# Fitting an antibody to a moth pheromone-binding protein

How does an antibody grip a surface where acids, bases and greasy side chains lie side by side? This largely helical site on the pheromone-binding protein of Antheraea polyphemus poses that problem: covering nonpolar groups can also strip water from nearby charges. All structures and binding outcomes here come from computation, and none is measured.

The target sequence: SPEIMKNLSNNFGKAMDQCKDELSLPDSVVADLYNFWKDDYVMTDRLAGCAINCLATKLDVVDPDGNLHHGNAKDFAMKHGADETMAQQLVDIIHGCEKSAPPNDDKCMKTIDVAMCFKKEIHKLNWVPNMDLVIGEVLAEV

The starting antibody variable domains: VH: QVQLVQSGAEVKKPGASVKVSCKASGYAFAYYGMHWVRQAPGQGLEWMGYINPKTGKTKYNEKFRGKATMTSDTSASTAYMELSSLRSDDTAVYYCARAEFLTLFIAYWGQGTTVTVSS VL: DIVMTQSPSTLSASVGDRVTITCKASQDVDNNVAWYQQKPGKAPKLLISDADDLDSGVPSRFSGSGSGTEFTLTISSLQPDDFATYFCQQSYKGPFTFGQGTKLEIK

The two are predicted to dock like this:
């Protein structure tokens, strides 16, 4: 619903603002996040991975080691509109991506690998969000 | 450092128009919405509308439809608001204000542009 | 349009006092309320978002609470720098609307 999308967008944006401040991230990372879903986008900036890892932490969907917290992630998905079957499928995709990613002590780079794997799987399911439409829906409630 | 620097004060006669500019710096201009808010002398704050610089899409407070026109120039990192058919009750300070990324709240404000309409 | 009604319109208090300003919405706005401080001749400054989230750099003596239709801004120990006008604003449904303001005067 529009209200669910508004709350998701608001929580994400506040988390991003906190992360930019805490990690001294350049504002250019918002472009990486906005363009993430485009077919030809490849995340190459380590700082974008740092941003996603920080966001996941602020939204309480990862554990202290940066790995997906399955219960919290499922709850987060359902709180934001996924039914139980879809929420479980999203968790399974991320978990599979975590298992297939090369081992990496650098949480930021590991996050990039997992995120790009997740994006590929979401494209296969034709679940790709259109960020211009998402922003348009949030602002339609204005 | 996020900065919003607005054009200078304007004195206009009734019936004229004015275009206020808001030059942004310190952030990726296209990815943040820009709001316009007015404050008449001794009065509270009144939301006028919003523009999405990336798409050009606007939303207006119905009170200001036909009065205000909001545009932006992404290459110049500048938002604009034009007021037409000015009346004395359009006298106010006009603020541009940036929302935080993907949020509905306004966090950064320009210094304000005073528009005075007098005969 | 959602009407935001602040009370009181003017509040006089002494340094060190606990001050509470109220804002009532004409309909349920969830927690989508922000509070702003404005000093004469200056642009408003964000203090609190989402009813109770203190903005970065804002002194901890400021706090917010509420949900639904009734919201409060509290200053736990008033300081001379807090002399200003305060506005609530809802961002639940367009058009965004502000309360009429509360002028805080130091006795």
């Amino acid at each position: 619903s529009p209200e669910i999308m508004k709350n998701l967008s608001n929580n994400f944006g506040k988390a991003m603002d906190q992360c930019k401040d805490e990690l001294s991230l350049p504002d250019s990372v918002v472009a990486d996040l906005y363009n993430f879903w485009k077919d030809d986008y490849v995340m190459t900036d380590r700082l974008a991975g740092c941003a996603i890892n920080c966001l996941a932490t602020k939204l309480d969907v990862v554990d202290p080691d940066g790995n997906l917290h399955h219960g919290n992630a499922k709850d987060f998905a359902m709180k934001h509109g996924a039914d139980e079957t879809m929420a479980q499928q999203l968790v399974d995709i991320i978990h599979g991506c975590e298992k297939s990613a090369p081992p990496n002590d650098d949480k930021c780079m590991k996050t990039i690998d997992v995120a790009m794997c997740f994006k590929k799987e979401i494209h296969k399911l034709n679940w790709v969000p259109n960020m211009d439409l998402v922003i348009g829906e949030v602002l339609a409630e204005v | 450092q996020v900065q919003l620097v607005q054009s200078g004060a304007e004195v206009k006669k009734p019936g004229a128009s004015v275009k206020v500019s808001c030059k942004a710096s310190g952030y990726a201009f296209a990815y943040y919405g820009m709001h316009w808010v007015r404050q008449a002398p001794g009065q509270g704050l009144e939301w006028m509308g919003y523009i999405n610089p990336k798409t050009g899409k606007t939303k207006y407070n119905e009170k200001f439809r036909g009065k205000a026109t909001m545009t932006s120039d992404t290459s110049a990192s500048t938002a604009y608001m034009e007021l037409s058919s000015l009346r004395s009750d359009d006298t106010a300070v006009y603020y541009c204000a940036r929302a935080e990324f993907l949020t509905l709240f306004i966090a950064y404000w320009g210094q304000g542009t005073t528009v005075t309409v007098s005969s | 349009d959602i009407v935001m009604t602040q009370s009181p319109s003017t509040l006089s208090a002494s340094v060190g006092d606990r001050v509470t300003i109220t804002c009532k919405a004409s309909q349920d706005v969830d927690n989508n309320v922000a509070w702003y401080q404005q000093k004469p001749g200056k642009a408003p400054k964000l203090l609190i978002s989402d009813a109770d989230d203190l903005d970065s750099g804002v002194p901890s003596r400021f706090s917010g609470s509420g949900s639904g239709t009734e919201f409060t801004l509290t200053i736990s120990s008033l300081q001379p720098d807090d002399f200003a006008t305060y506005f609530c604003q809802q961002s639940y449904k367009g058009p965004f609307t502000f309360g009429q303001g509360t002028k805080l005067e130091i006795k």

Numbering runs sequentially along each chain, and numbered residues without a heavy-chain or light-chain label belong to the target. Each candidate is made from, and compared with, the best design so far, called the parent.

## Heavy-chain glutamate 100 to lysine and threonine 103 to aspartate

What does rearranging charge in the third heavy-chain loop do? Predicted affinity stays about level. Lysine removes a like-charge pairing with Asp17 but only grazes Lys14, while aspartate gives up threonine's packing against Asn10 and Gly13. The antibody shifts, and gains may offset losses. The parent stays.

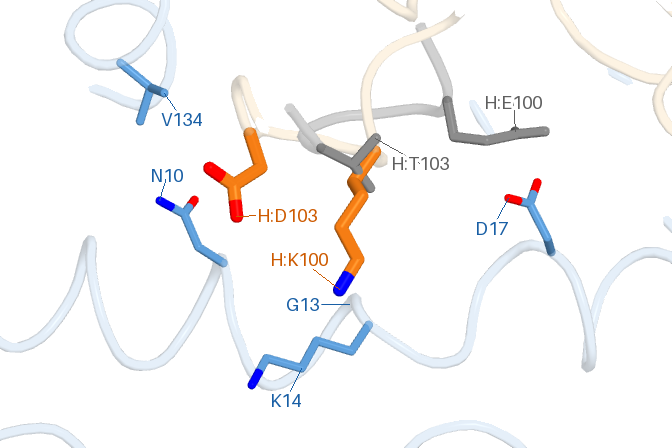
Heavy-chain glutamate 100 to lysine and threonine 103 to aspartate, with old side chains gray, new ones orange, and target residues including Asn10, Lys14 and Asp17 blue. Each close-up shows one of several predicted models, with close polar atoms joined by dashes; the text follows the consensus of the predictions, so the two can differ.

## Heavy-chain leucine 102 to aspartate and leucine 104 to valine

What if one leucine turns acidic and another shrinks? Computed binding goes down. Heavy-chain position 102 loses Phe12 and Ile135, and its backbone hydrogen bond moves from Ser9 to Asn10. In the shifted complex, valine meets Ile135 and Gly136 instead of Lys6. A charge probably suits the nonpolar patch poorly, though either mutation could contribute.

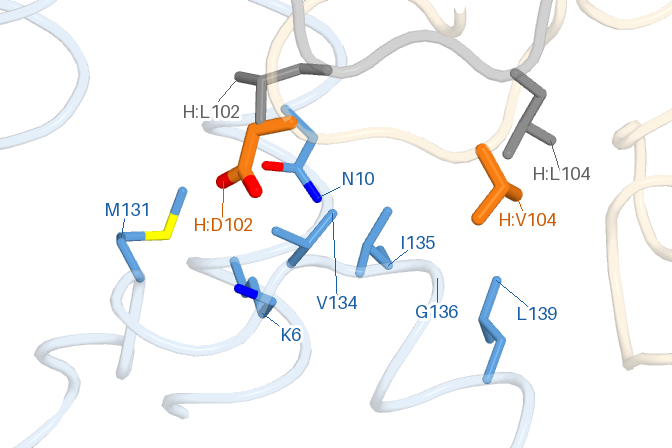
Heavy-chain leucine 102 to aspartate and leucine 104 to valine, with Lys6, Asn10, Ile135 and Gly136.

## Heavy-chain tyrosine 31 to leucine and light-chain tyrosine 92 to aspartate

How does replacing a tyrosine in each chain turn out? The candidate is a far poorer predicted binder. The heavy-chain ring originally covers Val30, Ala31 and Tyr34 and hydrogen-bonds to Asn35, while the light-chain ring rests against Glu3. The new complex cannot be modelled reliably, so its contacts are unknown.

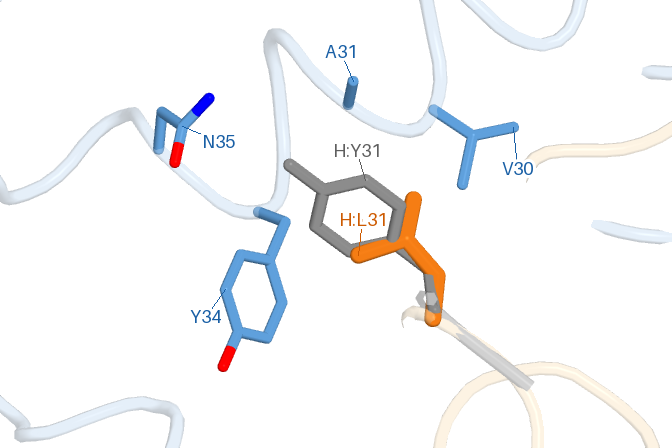
Heavy-chain tyrosine 31 to leucine, with Val30, Ala31, Tyr34 and Asn35.

## Heavy-chain asparagine 52 to phenylalanine and light-chain asparagine 32 to phenylalanine

What happens when two amides become aromatic rings? Predicted affinity rises, and this candidate becomes the parent. Heavy-chain position 52 goes from brushing Ile135 to packing against it and Tyr34. Light-chain position 32 trades a hydrogen bond to Lys6 for packing along Lys6, Asn7 and Asn10. Both rings plausibly bury more surface, but their contributions cannot be separated.

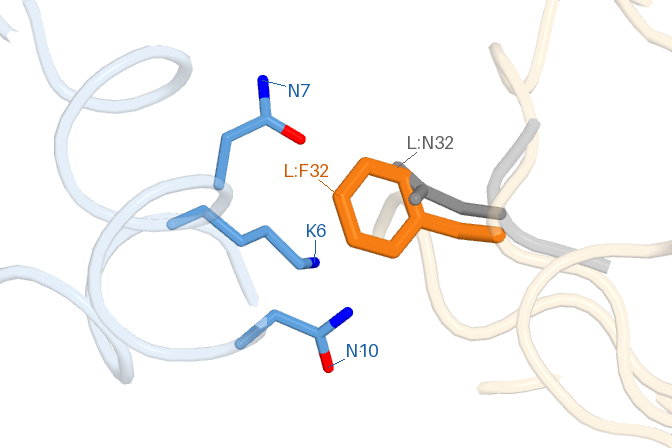
Light-chain asparagine 32 to phenylalanine, with Lys6, Asn7 and Asn10.

## Heavy-chain tyrosine 32 to arginine and light-chain glycine 94 to tyrosine

What if one chain loses a ring and the other gains one? Computed binding drops sharply. The parent's tyrosine hydrogen-bonds to Lys20 and Asp27 and touches Val30, while its glycine skims the target's C-terminus. The candidate's placement is too uncertain to show why it suffers.

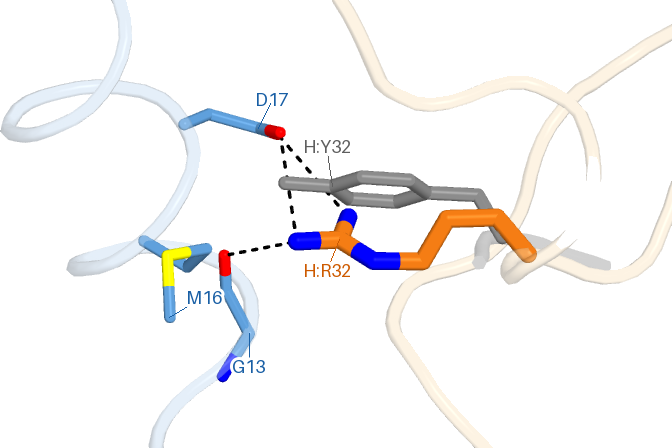
Heavy-chain tyrosine 32 to arginine, with the parent overlaid on the new pose beside Gly13, Met16 and Asp17.

## Heavy-chain glutamate 100 to arginine and light-chain serine 91 to aspartate

How does a charge reversal fare alongside a new acid? Predicted affinity is essentially unchanged, and the parent stays. Arginine forms a salt bridge with Asp17, and the light-chain backbone still bonds to Lys6. Packing is lost elsewhere, including at Leu139, which may cancel the better charge match.

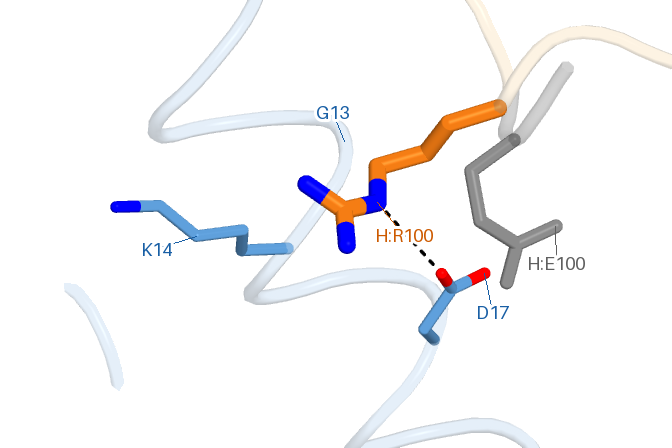
Heavy-chain glutamate 100 to arginine, with Gly13, Lys14 and Asp17.

## Heavy-chain phenylalanine 105 to isoleucine and light-chain phenylalanine 96 to leucine

What comes of exchanging two rings for branched side chains? Computed binding holds steady, and neither mutation is kept. Isoleucine lies against Asn10 instead of Lys14, and leucine scarcely reaches Val142, which the ring contacted. Neither ring appears essential.

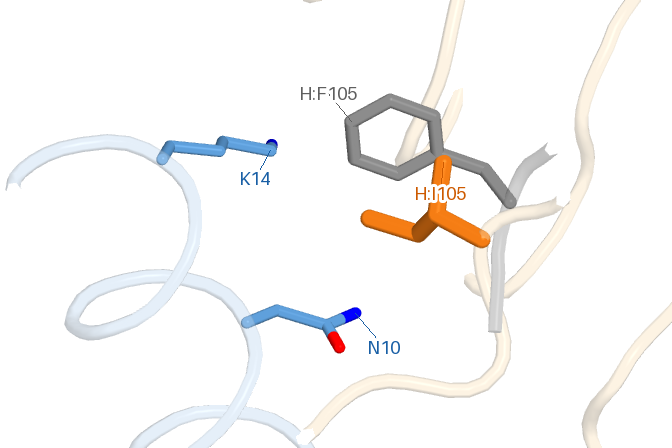
Heavy-chain phenylalanine 105 to isoleucine, with Asn10 and Lys14.

## Heavy-chain tyrosine 31 to serine and light-chain aspartate 50 to glutamine

What do two neutral, polar replacements bring? They are predicted to destabilize the complex severely. They remove the ring covering Val30, Ala31 and Tyr34 and a charge paired with Lys14. Either loss could matter, and no dependable arrangement emerges for the candidate.

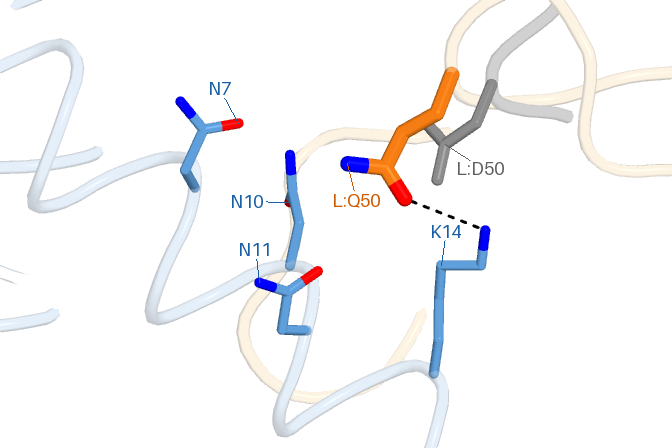
Light-chain aspartate 50 to glutamine, with Asn7, Asn10, Asn11 and Lys14.

## Heavy-chain leucine 102 to glycine and light-chain glycine 94 to leucine

What if leucine and glycine trade places? Predicted affinity falls. The heavy-chain backbone keeps its bond to Ser9, and the new leucine's backbone bonds to Val142. However, neighboring heavy-chain residues lose Met16 and Gly13, perhaps because glycine loosens their loop, and light-chain Tyr92 loses its bond to Lys6.

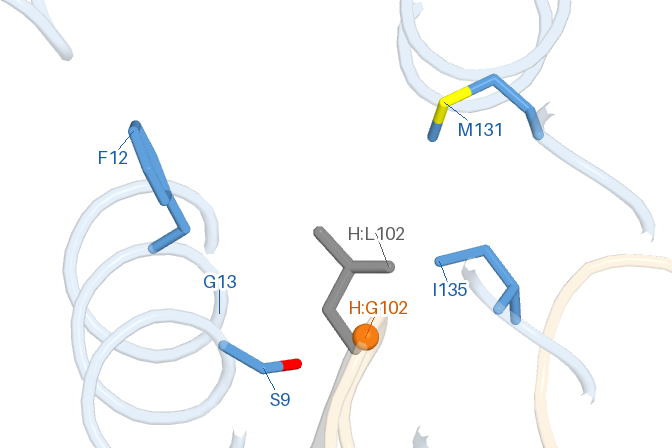
Heavy-chain leucine 102 to glycine, with Ser9, Phe12, Met131 and Ile135.

## Heavy-chain lysine 54 to tryptophan and phenylalanine 101 to arginine

How does exchanging aromatic and basic character between loops play out? It is computed to be strongly unfavorable. Tryptophan keeps Tyr34, adds Ile135 and removes a like charge near Lys38. Arginine abandons Met16 and Val30 for Asn10, Gly13, Lys14 and a salt bridge to Asp17. These gains apparently cannot replace the lost packing, which extends to heavy-chain Tyr32.

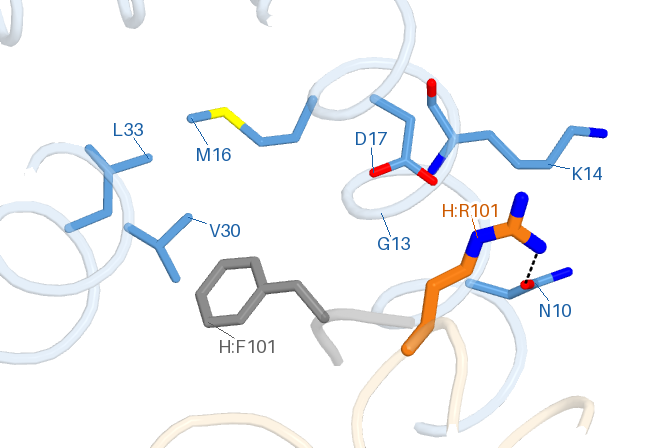
Heavy-chain phenylalanine 101 to arginine, with Asn10, Met16, Asp17 and Val30.

## Heavy-chain alanine 28 to isoleucine and phenylalanine 52 to asparagine

What follows from enlarging an alanine and restoring an asparagine? The candidate is a poorer predicted binder. Isoleucine preserves the backbone bond to Asp27 and adds packing there, but asparagine makes only glancing contact with Tyr34 and Ile135. This fits a useful role for the ring, without isolating it.

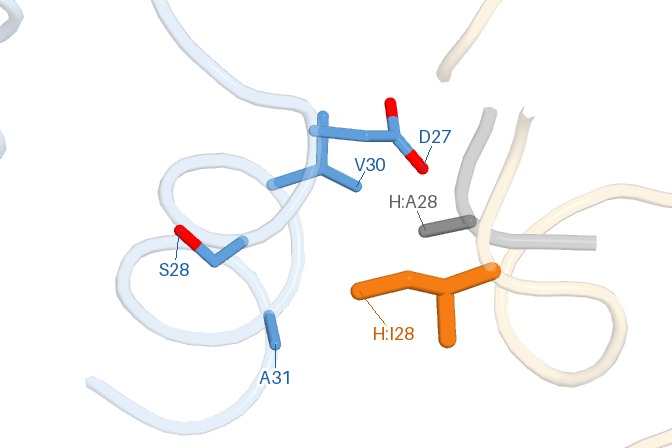
Heavy-chain alanine 28 to isoleucine, with Asp27, Ser28, Val30 and Ala31.

## Heavy-chain tyrosine 31 to tryptophan and light-chain phenylalanine 32 to threonine

What if one ring grows while another disappears? Predicted affinity falls steeply. Tryptophan still covers Val30, Ala31 and Tyr34, but threonine lets go of Lys6, Asn7 and Asn10. The antibody shifts and loses hydrogen bonds to Lys20 and Asp27. Added bulk, lost packing or both may be responsible.

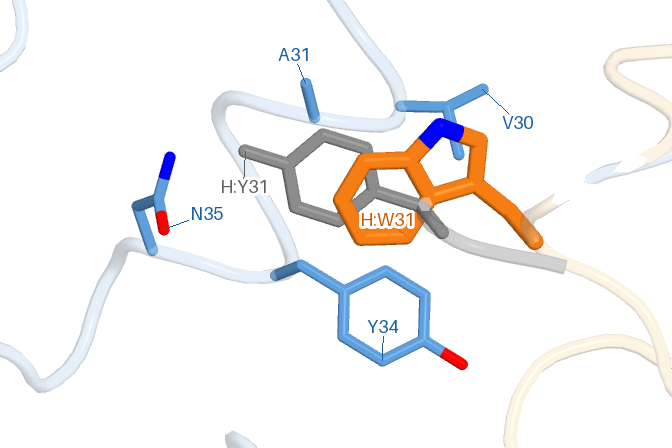
Heavy-chain tyrosine 31 to tryptophan, with Val30, Ala31, Tyr34 and Asn35.

## Heavy-chain glutamate 100 to phenylalanine and phenylalanine 105 to isoleucine

How does the third heavy-chain loop respond to two nonpolar replacements? They are predicted to stabilize the complex, and both pass into the new parent. Phenylalanine lies against Lys14 and Asp17 without glutamate's like charge, and isoleucine contacts Asn10 and Lys14. Heavy-chain Tyr32 switches its hydrogen bonding from Lys20 and Asp27 to Asp17.

Lysine and arginine also remove the acid in earlier candidates, with no net gain. Ring packing may therefore matter beyond charge relief, although the accompanying mutations differ.

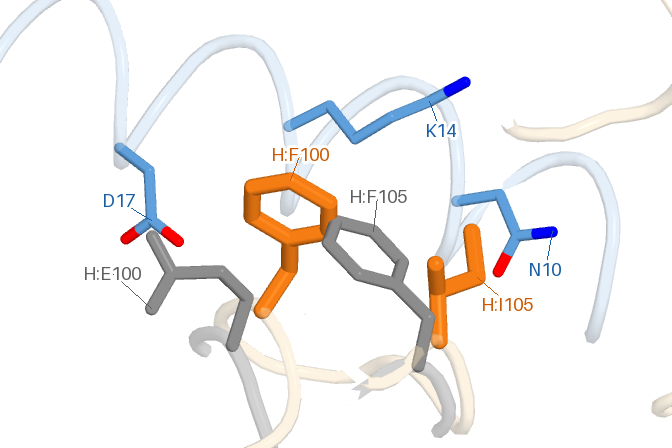
Heavy-chain glutamate 100 to phenylalanine and phenylalanine 105 to isoleucine, with Asn10, Lys14 and Asp17.

## Light-chain serine 91 to threonine and glycine 94 to leucine

What does extra bulk do in the third light-chain loop? Computed binding hardly moves, so the parent stays. Threonine retains the backbone bond to Lys6, and leucine reaches Ala140 where glycine only skims Val142. Lost heavy-chain contacts with Val138 and Leu139 may offset that addition.

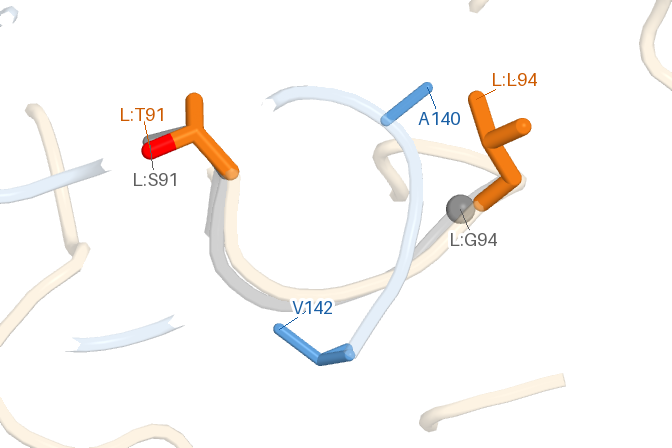
Light-chain serine 91 to threonine and glycine 94 to leucine, with Ala140 and Val142.

## Heavy-chain glycine 33 to leucine and light-chain serine 91 to threonine

And if that threonine accompanies a heavy-chain leucine? Predicted affinity is again about the same, and neither mutation is kept. Leucine meets Ile135 where glycine has no lasting contact, and the bond to Lys6 persists. Packing on Val138 and Leu139 is again lost elsewhere, possibly balancing the gain.

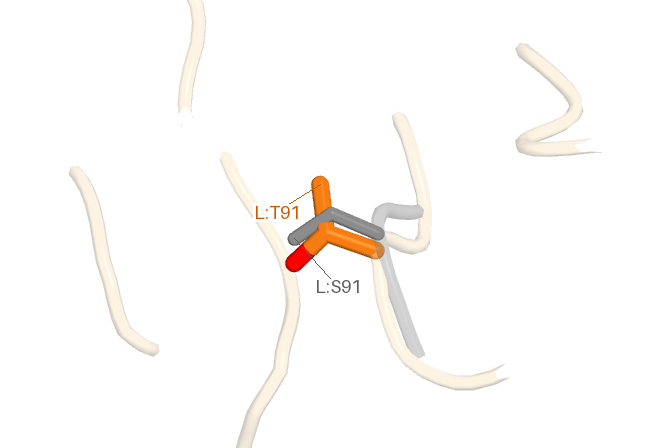
Light-chain serine 91 to threonine, with no target residue near enough to draw.

## Heavy-chain tyrosine 27 to lysine and tyrosine 32 to lysine

What do two positive charges do in the first heavy-chain loop? Computed binding goes down. Heavy-chain Lys27 gains a backbone bond to Asp27. Heavy-chain Lys32 turns the hydrogen bond with Asp17 into a salt bridge but loses Val30. Heavy-chain Arg98 meanwhile loses its own bridge to Asp17, so the new pairing may merely replace an existing one.

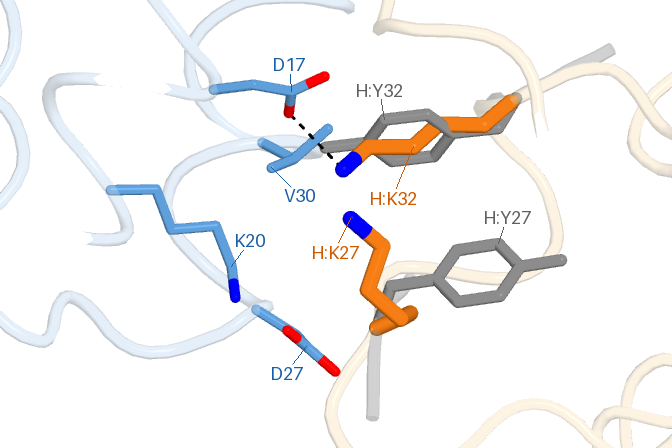
Heavy-chain tyrosine 27 to lysine and tyrosine 32 to lysine, with Asp17, Lys20, Asp27 and Val30.

## Heavy-chain tyrosine 31 to isoleucine and tyrosine 32 to methionine

How do ringless, nonpolar side chains compare with these tyrosines? They are computed to be highly unfavorable. Isoleucine keeps Tyr34 but loses Val30 and Ala31, while methionine lacks the bond to Asp17 and hardly reaches Val30. Greasiness alone seems insufficient here.

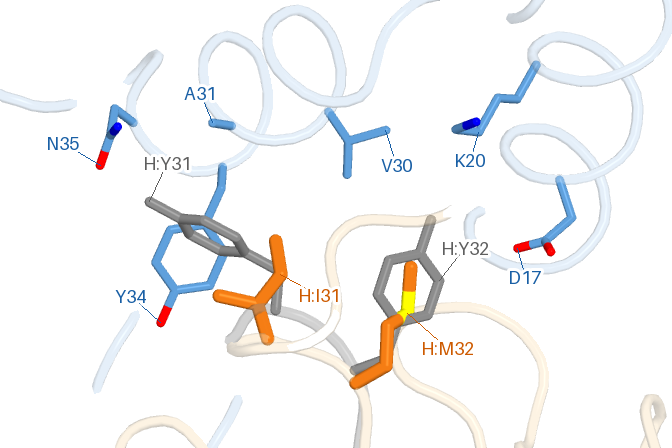
Heavy-chain tyrosine 31 to isoleucine and tyrosine 32 to methionine, with Asp17, Val30, Ala31 and Tyr34.

## Heavy-chain glycine 33 to leucine and light-chain glycine 94 to leucine

What happens when both glycines become leucine together? Predicted affinity rises slightly, and both mutations are kept. The heavy-chain leucine rests on Ile135 and the light-chain leucine on Ala140, where the glycines offer little contact. Each is neutral when paired with light-chain Thr91, so small packing gains may be adding up.

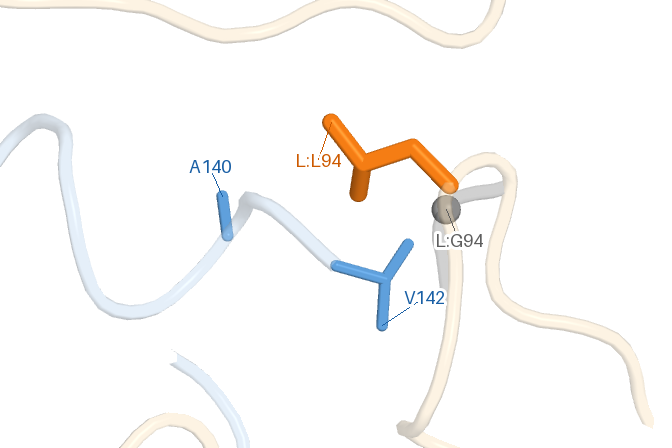
Light-chain glycine 94 to leucine, with Ala140 and Val142.

## What the target asks of a binder

That candidate is the best overall and a far better predicted binder than the start. It carries heavy-chain Leu33, Phe52, Phe100 and Ile105, plus light-chain Phe32 and Leu94.

Its sequence: VH: QVQLVQSGAEVKKPGASVKVSCKASGYAFAYYLMHWVRQAPGQGLEWMGYIFPKTGKTKYNEKFRGKATMTSDTSASTAYMELSSLRSDDTAVYYCARAFFLTLIIAYWGQGTTVTVSS VL: DIVMTQSPSTLSASVGDRVTITCKASQDVDNFVAWYQQKPGKAPKLLISDADDLDSGVPSRFSGSGSGTEFTLTISSLQPDDFATYFCQQSYKLPFTFGQGTKLEIK

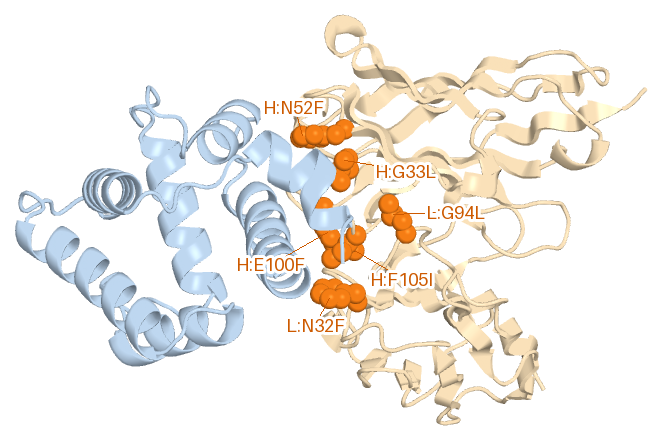
The whole final complex, with the target pale blue, the antibody pale orange and side chains that differ from the start as orange spheres.

The predictions favor broad aromatic and nonpolar coverage, though paired mutations make each position's role an inference. Heavy-chain Tyr31 and Tyr32 cover the Val30 region, heavy-chain Phe101 reaches Met16, and heavy-chain Phe52 and Leu102 span Tyr34 and Ile135. Rings also suit polar stretches, with heavy-chain Phe100 against Lys14 and Asp17 and light-chain Phe32 against Lys6 and Asn7. Charges have modelled partners: light-chain Asp50 and Asp53 for Lys14, and heavy-chain Arg98 for Asp17.

The predictions argue against replacing heavy-chain Tyr31 or Tyr32, charging heavy-chain positions 101 or 102, or shrinking heavy-chain Phe52, heavy-chain Leu102 or light-chain Phe32. They favor preserving that packing over trading it for a new salt bridge.